The starting design was a 63-residue, three-helix minibinder set against a bacterial HotDog ACOT-type domain-containing protein.

Target sequence: MKTKTIADSAATLSGVMMPIDANHYGSVHGGTILKLVDEAAYVAATKHARKNVVVASMDHIEFKHPVNVGDLLTLKASIYHVGRTSMDVEVEIETEKIKQGKILKVGSSYLTMVALDELGKPTRVPRLILKTKEEIAKSKDIRQKRQRRIAHFSVS

Starting binder: GRLARLFREDVEAHNAYPKLFNEIFYEKGMSMVDLKADPKLFKKYQSALARWYQARDAYYNAL

In silico complex, binder last:
Amino acid sequence: MKTKTIADSAATLSGVMMPIDANHYGSVHGGTILKLVDEAAYVAATKHARKNVVVASMDHIEFKHPVNVGDLLTLKASIYHVGRTSMDVEVEIETEKIKQGKILKVGSSYLTMVALDELGKPTRVPRLILKTKEEIAKSKDIRQKRQRRIAHFSVS
Amino acid sequence: GRLARLFREDVEAHNAYPKLFNEIFYEKGMSMVDLKADPKLFKKYQSALARWYQARDAYYNAL
Repeated sequence: MKTKTIADSAATLSGVMMPIDANHYGSVHGGTILKLVDEAAYVAATKHARKNVVVASMDHIEFKHPVNVGDLLTLKASIYHVGRTSMDVEVEIETEKIKQGKILKVGSSYLTMVALDELGKPTRVPRLILKTKEEIAKSKDIRQKRQRRIAHFSVS
Repeated sequence: GRLARLFREDVEAHNAYPKLFNEIFYEKGMSMVDLKADPKLFKKYQSALARWYQARDAYYNAL
């Protein structure tokens, strides 16, 4: 099986937020941001697997800052862990107040994507090479987040 | 608050799709072709996916 680095599949999507993306107060809808998160994760997972991919699960995103009309929204998707047929993607979300040149980290989203063959059955994905201690640490954190997300059914 | 209530009230919707996904594709070993050939199960799958997206949207639009 071919092996890939995080950089081999990393994807960045950017766009200026327009009035159609927002409520009449100028705050961009969370659903607009979620759609772009899904797309960024799809691109990264497709580049890794070179096969059809679907979303199997997603963590909740904590938005630390609002996103407003006129902002440049940037989504940076990277795969930090893979299973046999699955890929765990982090999507970092940034907004830039373009006139001020001020960049704010809005949040991060964590998704599990699954590769499918031509019949739509889960199929093997390339192994992931982690090159740095930082990548290894982040991979462990993201794997732990996956374990809690998939297996967690508690009422709290 | 309102955010915590929305999350708790929709816990089943947040978990239903991932559980059904795992059941269909991993536990039962079905393909998408197999799923589409079972109209009742396919409708259940589509409904769970739609509810999952709706629960996500409701939670984040309340922020």

Helix 1 laid Y17, P18 and F21 along the target strand V54 to S57, while F25 and Y26 met target P122. Binder residues S31 to V33 held the target loop L119 to K121, partly through backbone hydrogen bonds. On helix 3, W52 covered the same strand, R56 formed a salt bridge with target D38, and Y60 sat among target G30, L34, H60, I61 and F63.

All structures and binding outcomes here were computed, and none was measured. Each step made replacements in the current lead, the best design up to that point. Residues belong to the binder unless marked as the target's.

## Step 1: positions 15 and 31

The predicted change in binding for N to Q at position 15 and S to I at position 31 was a large decrease. N15 had only grazed target F153, but S31 had hydrogen-bonded to the backbone of target L119. Isoleucine has no hydroxyl for that bond, a possible cost, though the variant could not be placed reliably. The starting design stayed.

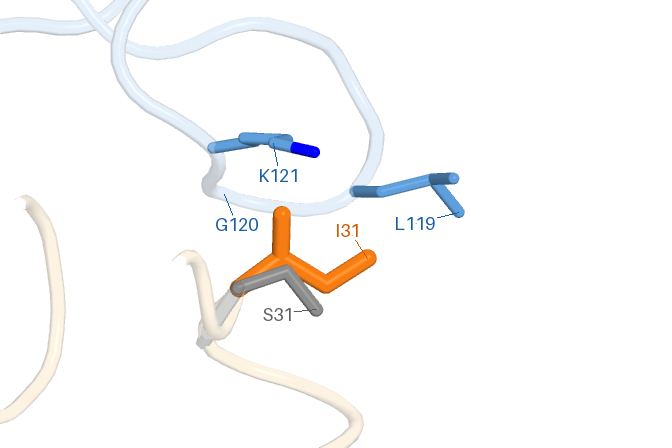
S to I at position 31, overlaid on the earlier pose, with the old side chain gray, the new one orange and target L119, G120 and K121 blue. Only one of the repeated predictions is pictured each time, with dashes for its possible hydrogen bonds; the description keeps to bonds found in a majority of the models.

## Step 2: positions 32, 56 and 59

Computed against the current lead, M to Y at position 32, R to I at position 56 and Y to L at position 59 were strongly negative for binding, and were dropped. No trustworthy pose emerged. M32 had rested on target G120 and Y59 on target H60, but the clearest chemical loss was the charge that paired R56 with target D38.

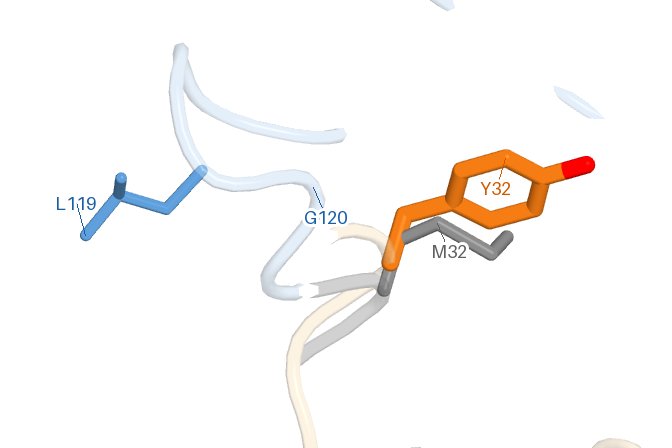
M to Y at position 32, beside target L119 and G120.

## Step 3: positions 26 and 60

With Y to F at positions 26 and 60, the binder ended up binding far worse in the prediction. Both rings still touched the target, but position 26 lost its hydrogen bond to target T85, and position 60 its bond to the backbone of target I61. N61 also let go of target G31. One or both hydroxyls probably mattered, and the tyrosines stayed.

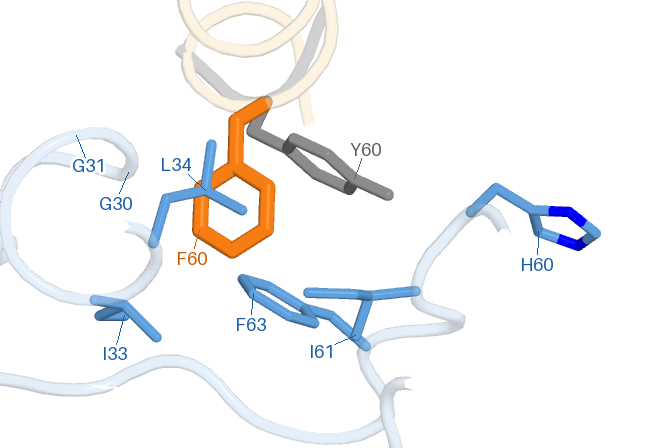
Y to F at position 60, among target G30, I33, L34, I61 and F63.

## Step 4: positions 53, 56 and 60

Y to L at position 53, R to Y at position 56 and Y to F at position 60 made for a far worse predicted binder, which was discarded. Y53 had merely brushed target D38. The other replacements removed the groups that bonded to target D38 and I61, a plausible cause, although there was no dependable structure to check.

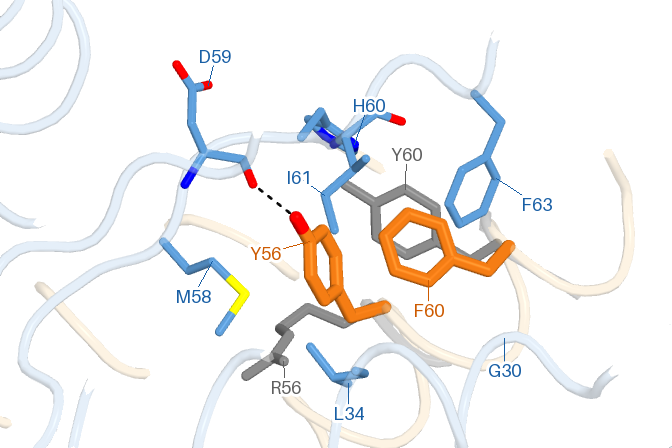
Y to F at position 60 and R to Y at position 56, near target L34, M58 and I61.

## Step 5: positions 53 and 59

For Y to L at position 53 and Y to W at position 59, predicted binding showed a large decrease, so neither was kept. The variant's placement was uncertain. Tryptophan may have been too bulky where Y59 lay against target H60, or the light touch of Y53 on target D38 may have mattered more than it appeared to.

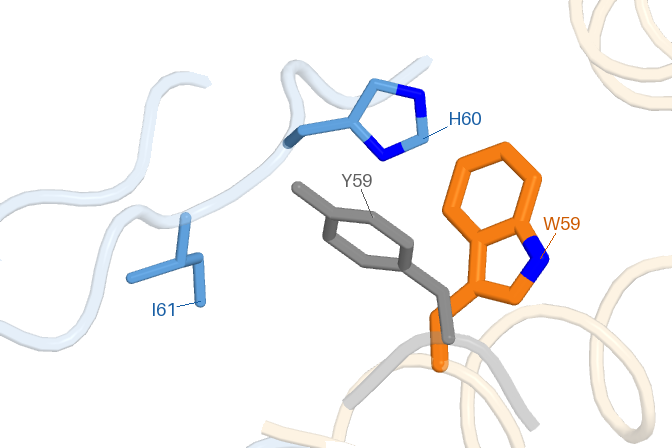
Y to W at position 59, overlaid on the earlier pose beside target H60 and I61.

## Step 6: positions 14, 18 and 56

Relative to the current lead, H to E at position 14, P to Y at position 18 and R to Y at position 56 were computed as strongly negative. E14 gained a hydrogen bond to the backbone of target M58, and D10 one to target H60. However, Y18 gave up proline's contact with target S57, and Y17 slipped off target A56. Y56 still met target L34 and M58 but lacked the salt bridge. The new bonds apparently could not offset these losses, and the lead stood.

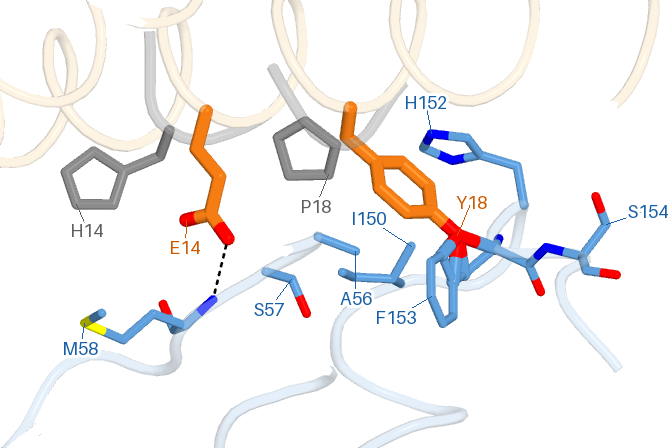
P to Y at position 18 and H to E at position 14, near target S57, M58 and F153.

## Step 7: positions 21, 26 and 56

After F to W at position 21, Y to F at position 26 and R to L at position 56, modelled binding ended up far worse, and the set was dropped. No convincing complex formed. F21 had nestled among target V54, A56 and V114, where tryptophan might not fit, and the other replacements could not keep the polar links to target T85 and D38.

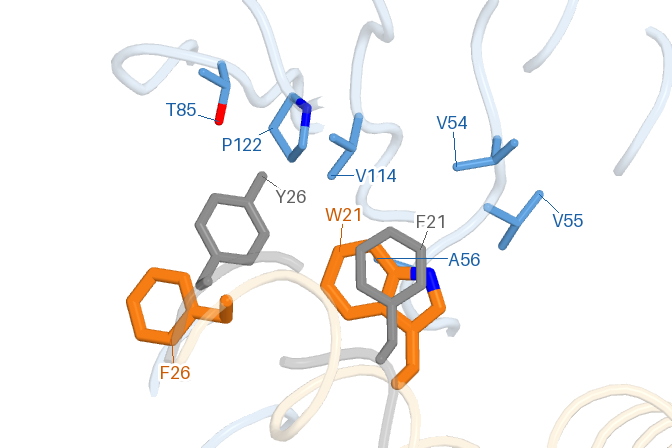
F to W at position 21 and Y to F at position 26, overlaid on the earlier pose near target V54, T85 and V114.

## Step 8: positions 8, 26 and 56

R to L at position 8, Y to W at position 26 and R to Y at position 56 made for a much poorer binder in the model, leaving the lead unchanged. R8 had made no lasting contact, so suspicion fell on losing the Y26 bond to target T85 and the R56 salt bridge. The pose was too uncertain to confirm either.

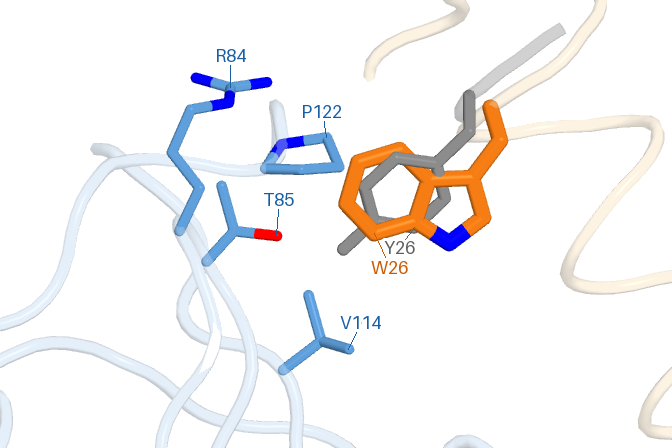
Y to W at position 26, near target T85, V114 and P122.

## Step 9: positions 18 and 26

The predicted change in binding for P to V at position 18 and Y to L at position 26 was an increase. V18 kept proline's contact with target S57, whereas L26 lost hold of target T85 and P122. Elsewhere, Y53 settled against target D38 and hydrogen-bonded to it, and W52 left target S57.

Proline lacks the backbone NH that a helix uses for hydrogen bonding, so valine may have let helix 1 sit better, though neither replacement was tested alone. This variant became the current lead.

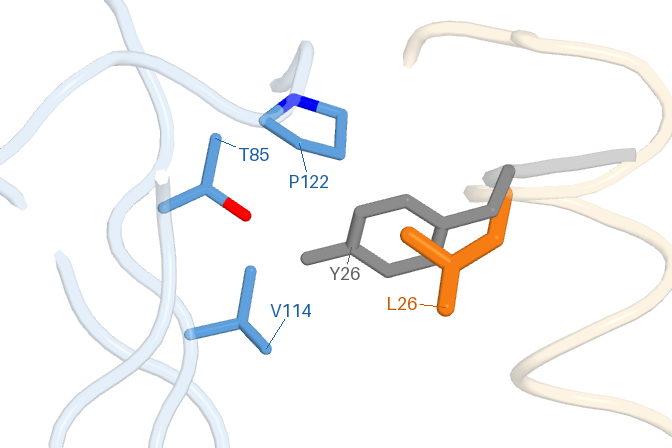
Y to L at position 26, near target T85, V114 and P122.

## Step 10: positions 18, 31 and 56

Computed against the new lead, V to M at position 18, S to N at position 31 and R to K at position 56 were strongly negative, and were not retained. V18 had touched target S57, and S31 target L119 and K121, so larger side chains may have crowded those sites. Lysine kept a charge suited to target D38 but lacked arginine's broad hydrogen-bonding group. No reliable pose separated these possibilities.

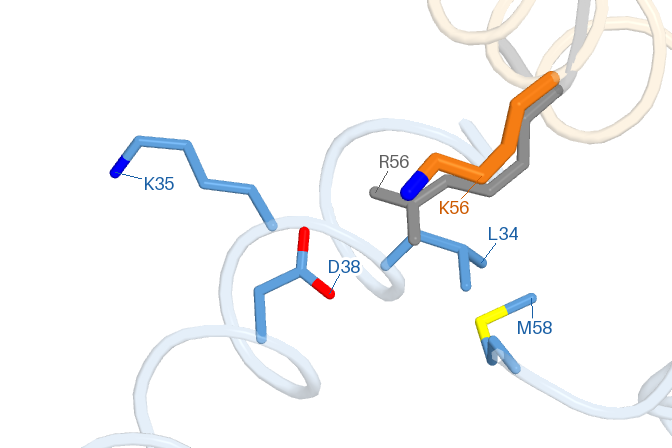
R to K at position 56, overlaid on the earlier pose near target L34, D38 and M58.

## Step 11: positions 17, 25 and 52

With Y to M at position 17, F to Y at position 25 and W to I at position 52, the binder was expected to bind far worse and was set aside. Its placement was unresolved. Y17 had bonded to the backbone of target V55, and W52 had covered target V55 and M58, so the hold on that strand probably suffered. The effect of adding a hydroxyl near target P122 was unknown.

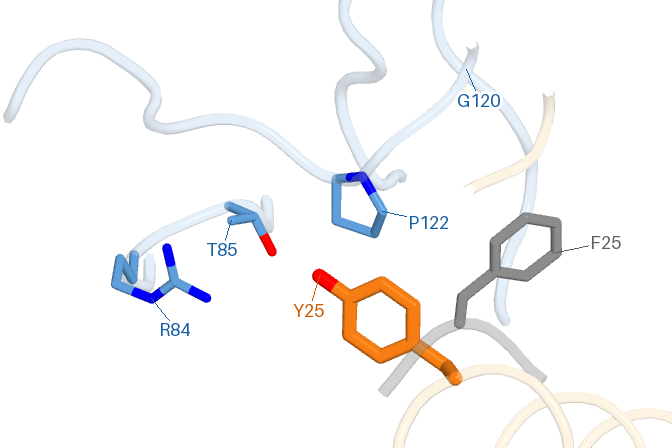
F to Y at position 25, overlaid on the earlier pose near target T85 and P122.

## Step 12: positions 7, 22 and 26

Against the target, F to Y at position 7, N to D at position 22 and L to Y at position 26 made for a better predicted binder. Y7 lay against target H60 as F7 had, and D22 reached target F153, where N22 had lacked a steady partner. The restored Y26 again hydrogen-bonded to target T85 and leaned on target P122, a proline ring well suited to an aromatic face. The credit could not be divided, and all three joined V18 in the current lead.

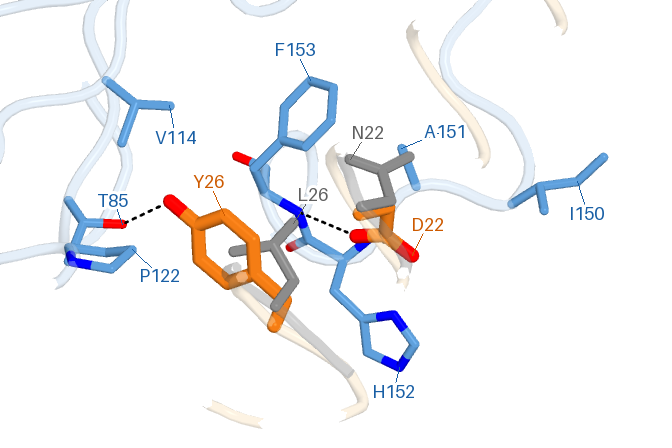
L to Y at position 26 and N to D at position 22, near target T85, P122 and F153.

## Step 13: positions 17, 21 and 26

For Y to E at position 17, F to L at position 21 and Y to F at position 26, computed binding decreased sharply, and none was kept. There was no credible pose. A charge and a smaller side chain plausibly suited the nonpolar patch of target V54, A56 and V114 poorly, and F26 could not bond to target T85.

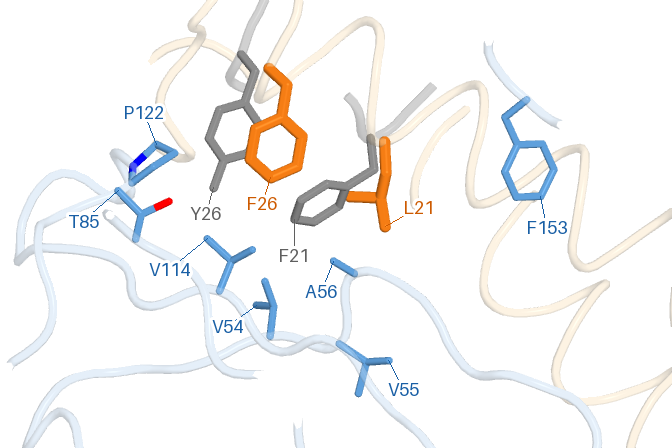
Y to F at position 26 and F to L at position 21, near target V54, T85 and V114.

## Step 14: positions 21, 22 and 25

Compared with the current lead, F to Y at position 21, D to E at position 22 and F to M at position 25 were strongly negative for predicted binding, and were dropped. The variant could not be positioned with confidence. It may have buried a hydroxyl near target V114, disturbed the contact with target F153, or missed the ring against target P122.

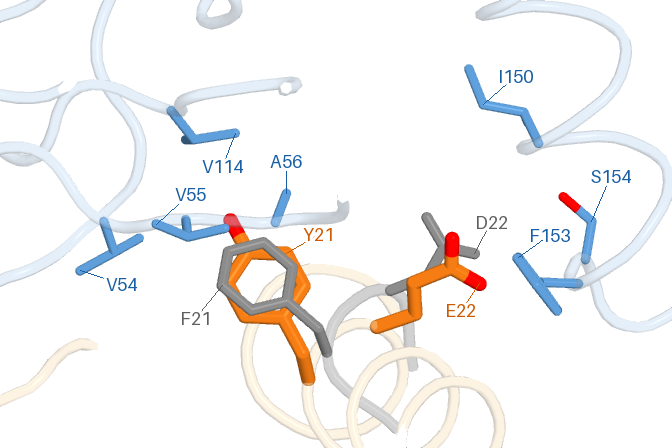
F to Y at position 21 and D to E at position 22, near target V54, V114 and F153.

## Step 15: positions 7 and 60

As for Y to F at position 7 and Y to Q at position 60, the binder ended up far worse in the model, and the lead held. No firm pose resulted. Earlier leads had carried F7, making Q60 the likelier cause, since glutamine has no ring to fill the space by target L34 and F63.

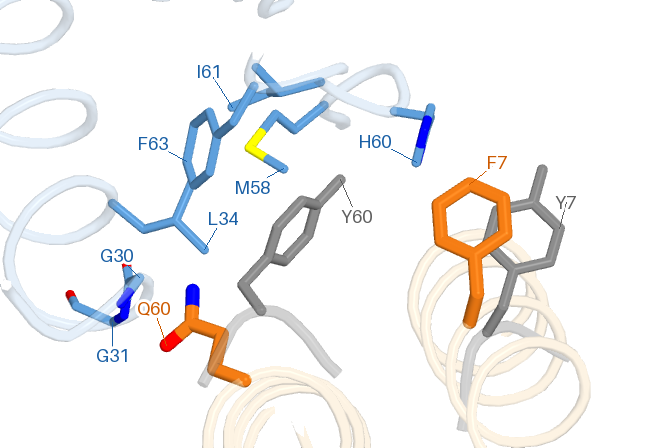
Y to Q at position 60 and Y to F at position 7, overlaid on the earlier pose near target L34, H60 and F63.

## Step 16: positions 26 and 33

Y to R at position 26 and V to I at position 33 made for a far weaker predicted binder, which was discarded. I33 preserved valine's contacts with target L119, but R26 found nothing to replace target T85 and P122. S31 and M32 both lost contacts with target L119, and N15 took over from D22 on target F153. The hold on the target loop seemed to loosen, through either replacement or both.

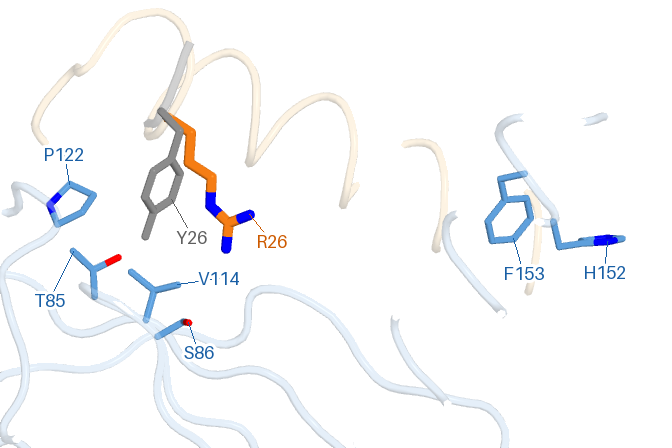
Y to R at position 26, near target T85, P122 and F153.

## Step 17: positions 14, 29 and 30

The modelled change in binding for H to S at position 14, G to Y at position 29 and M to W at position 30 was a large decrease, so the lead remained. H14 had touched target S57 and bonded to the backbone of target M58, probably beyond serine's reach. G29 and M30 had only skimmed target K121, though bulky rings might have distorted the binder's loop. No dependable structure settled the question.

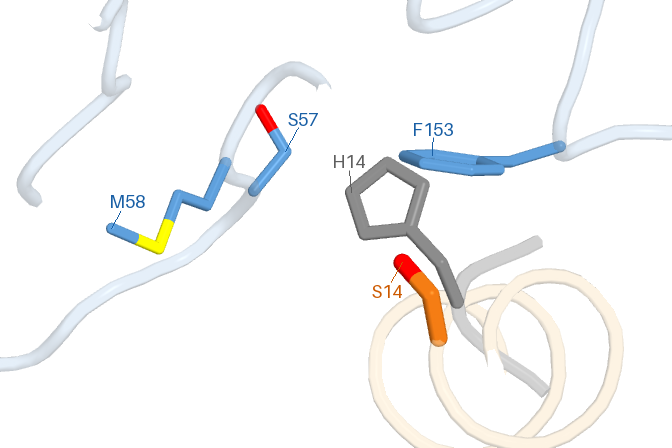
H to S at position 14, near target S57, M58 and F153.

## Step 18: positions 18, 26 and 53

Computed against the current lead, V to I at position 18, Y to G at position 26 and Y to S at position 53 were strongly negative, and were left behind. The pose was unclear. I18 added bulk by target S57 and F153, while the tyrosines bonding to target T85 and D38 were gone. Glycine may also have destabilized helix 1.

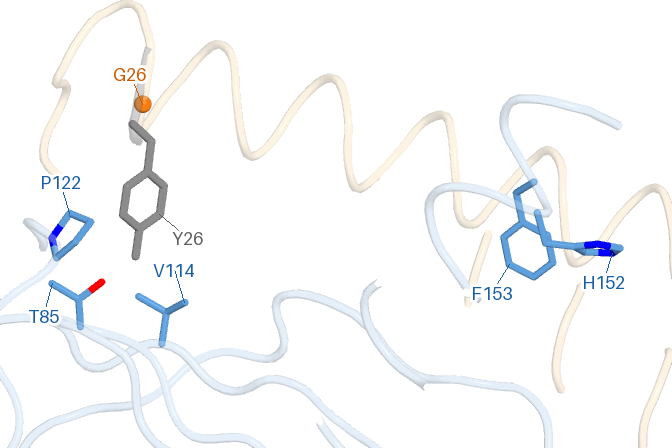
Y to G at position 26, near target T85, V114 and P122.

## Step 19: positions 33 and 61

With V to R at position 33 and N to R at position 61, predicted binding ended up worse, and neither was kept. R33 maintained valine's contacts with target L119, but R61 lost asparagine's hydrogen bonds to the backbone of target G30 and G31. Y60 also lost a bond to target H60, while L63 reached target F63. A short amide probably suited the target's glycines better than a long arginine did.

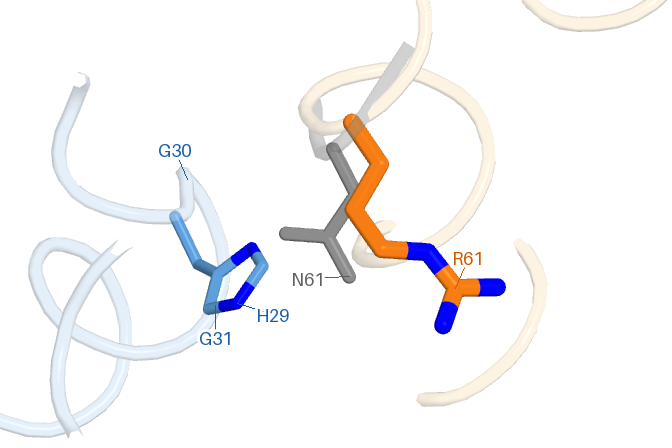
N to R at position 61, near target H29, G30 and G31.

## The final design

The best design came from step 12 and was predicted to bind far better than the start, with a confidently modelled interface. It carried F to Y at position 7, P to V at position 18 and N to D at position 22.

Final binder: GRLARLYREDVEAHNAYVKLFDEIFYEKGMSMVDLKADPKLFKKYQSALARWYQARDAYYNAL

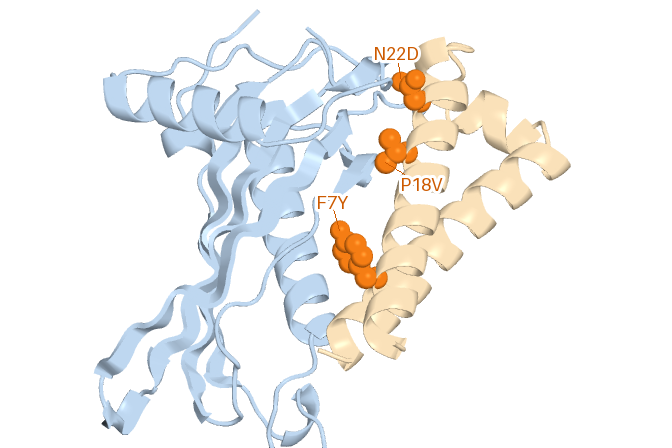
The final complex, with the target pale blue, the binder pale orange and side chains that differ from the start as orange spheres.

Because replacements always came in groups, preferences at single positions remained inferences. Along the target strand V54 to M58, the predictions favored aromatic Y17, F21 and W52, hydrogen-bonding H14 and compact V18, with D22 beside target F153. They favored the rings of F25 and Y26 on target P122, with the tyrosine bonding to target T85, although one improved design managed with leucine at 26. Positions 31 to 33 held the neighboring target loop through close packing and backbone bonds.

On helix 3, the favored arrangement paired R56 and Y53 with target D38, used both the ring and the hydroxyl of Y60, and set the short amide of N61 against target G30 and G31. Y59 joined Y7 against target H60. The predictions argued against sets of replacements that altered R56, Y60 or F21, stripped aromatic rings from the strand contact, or put arginine at position 26 or 61.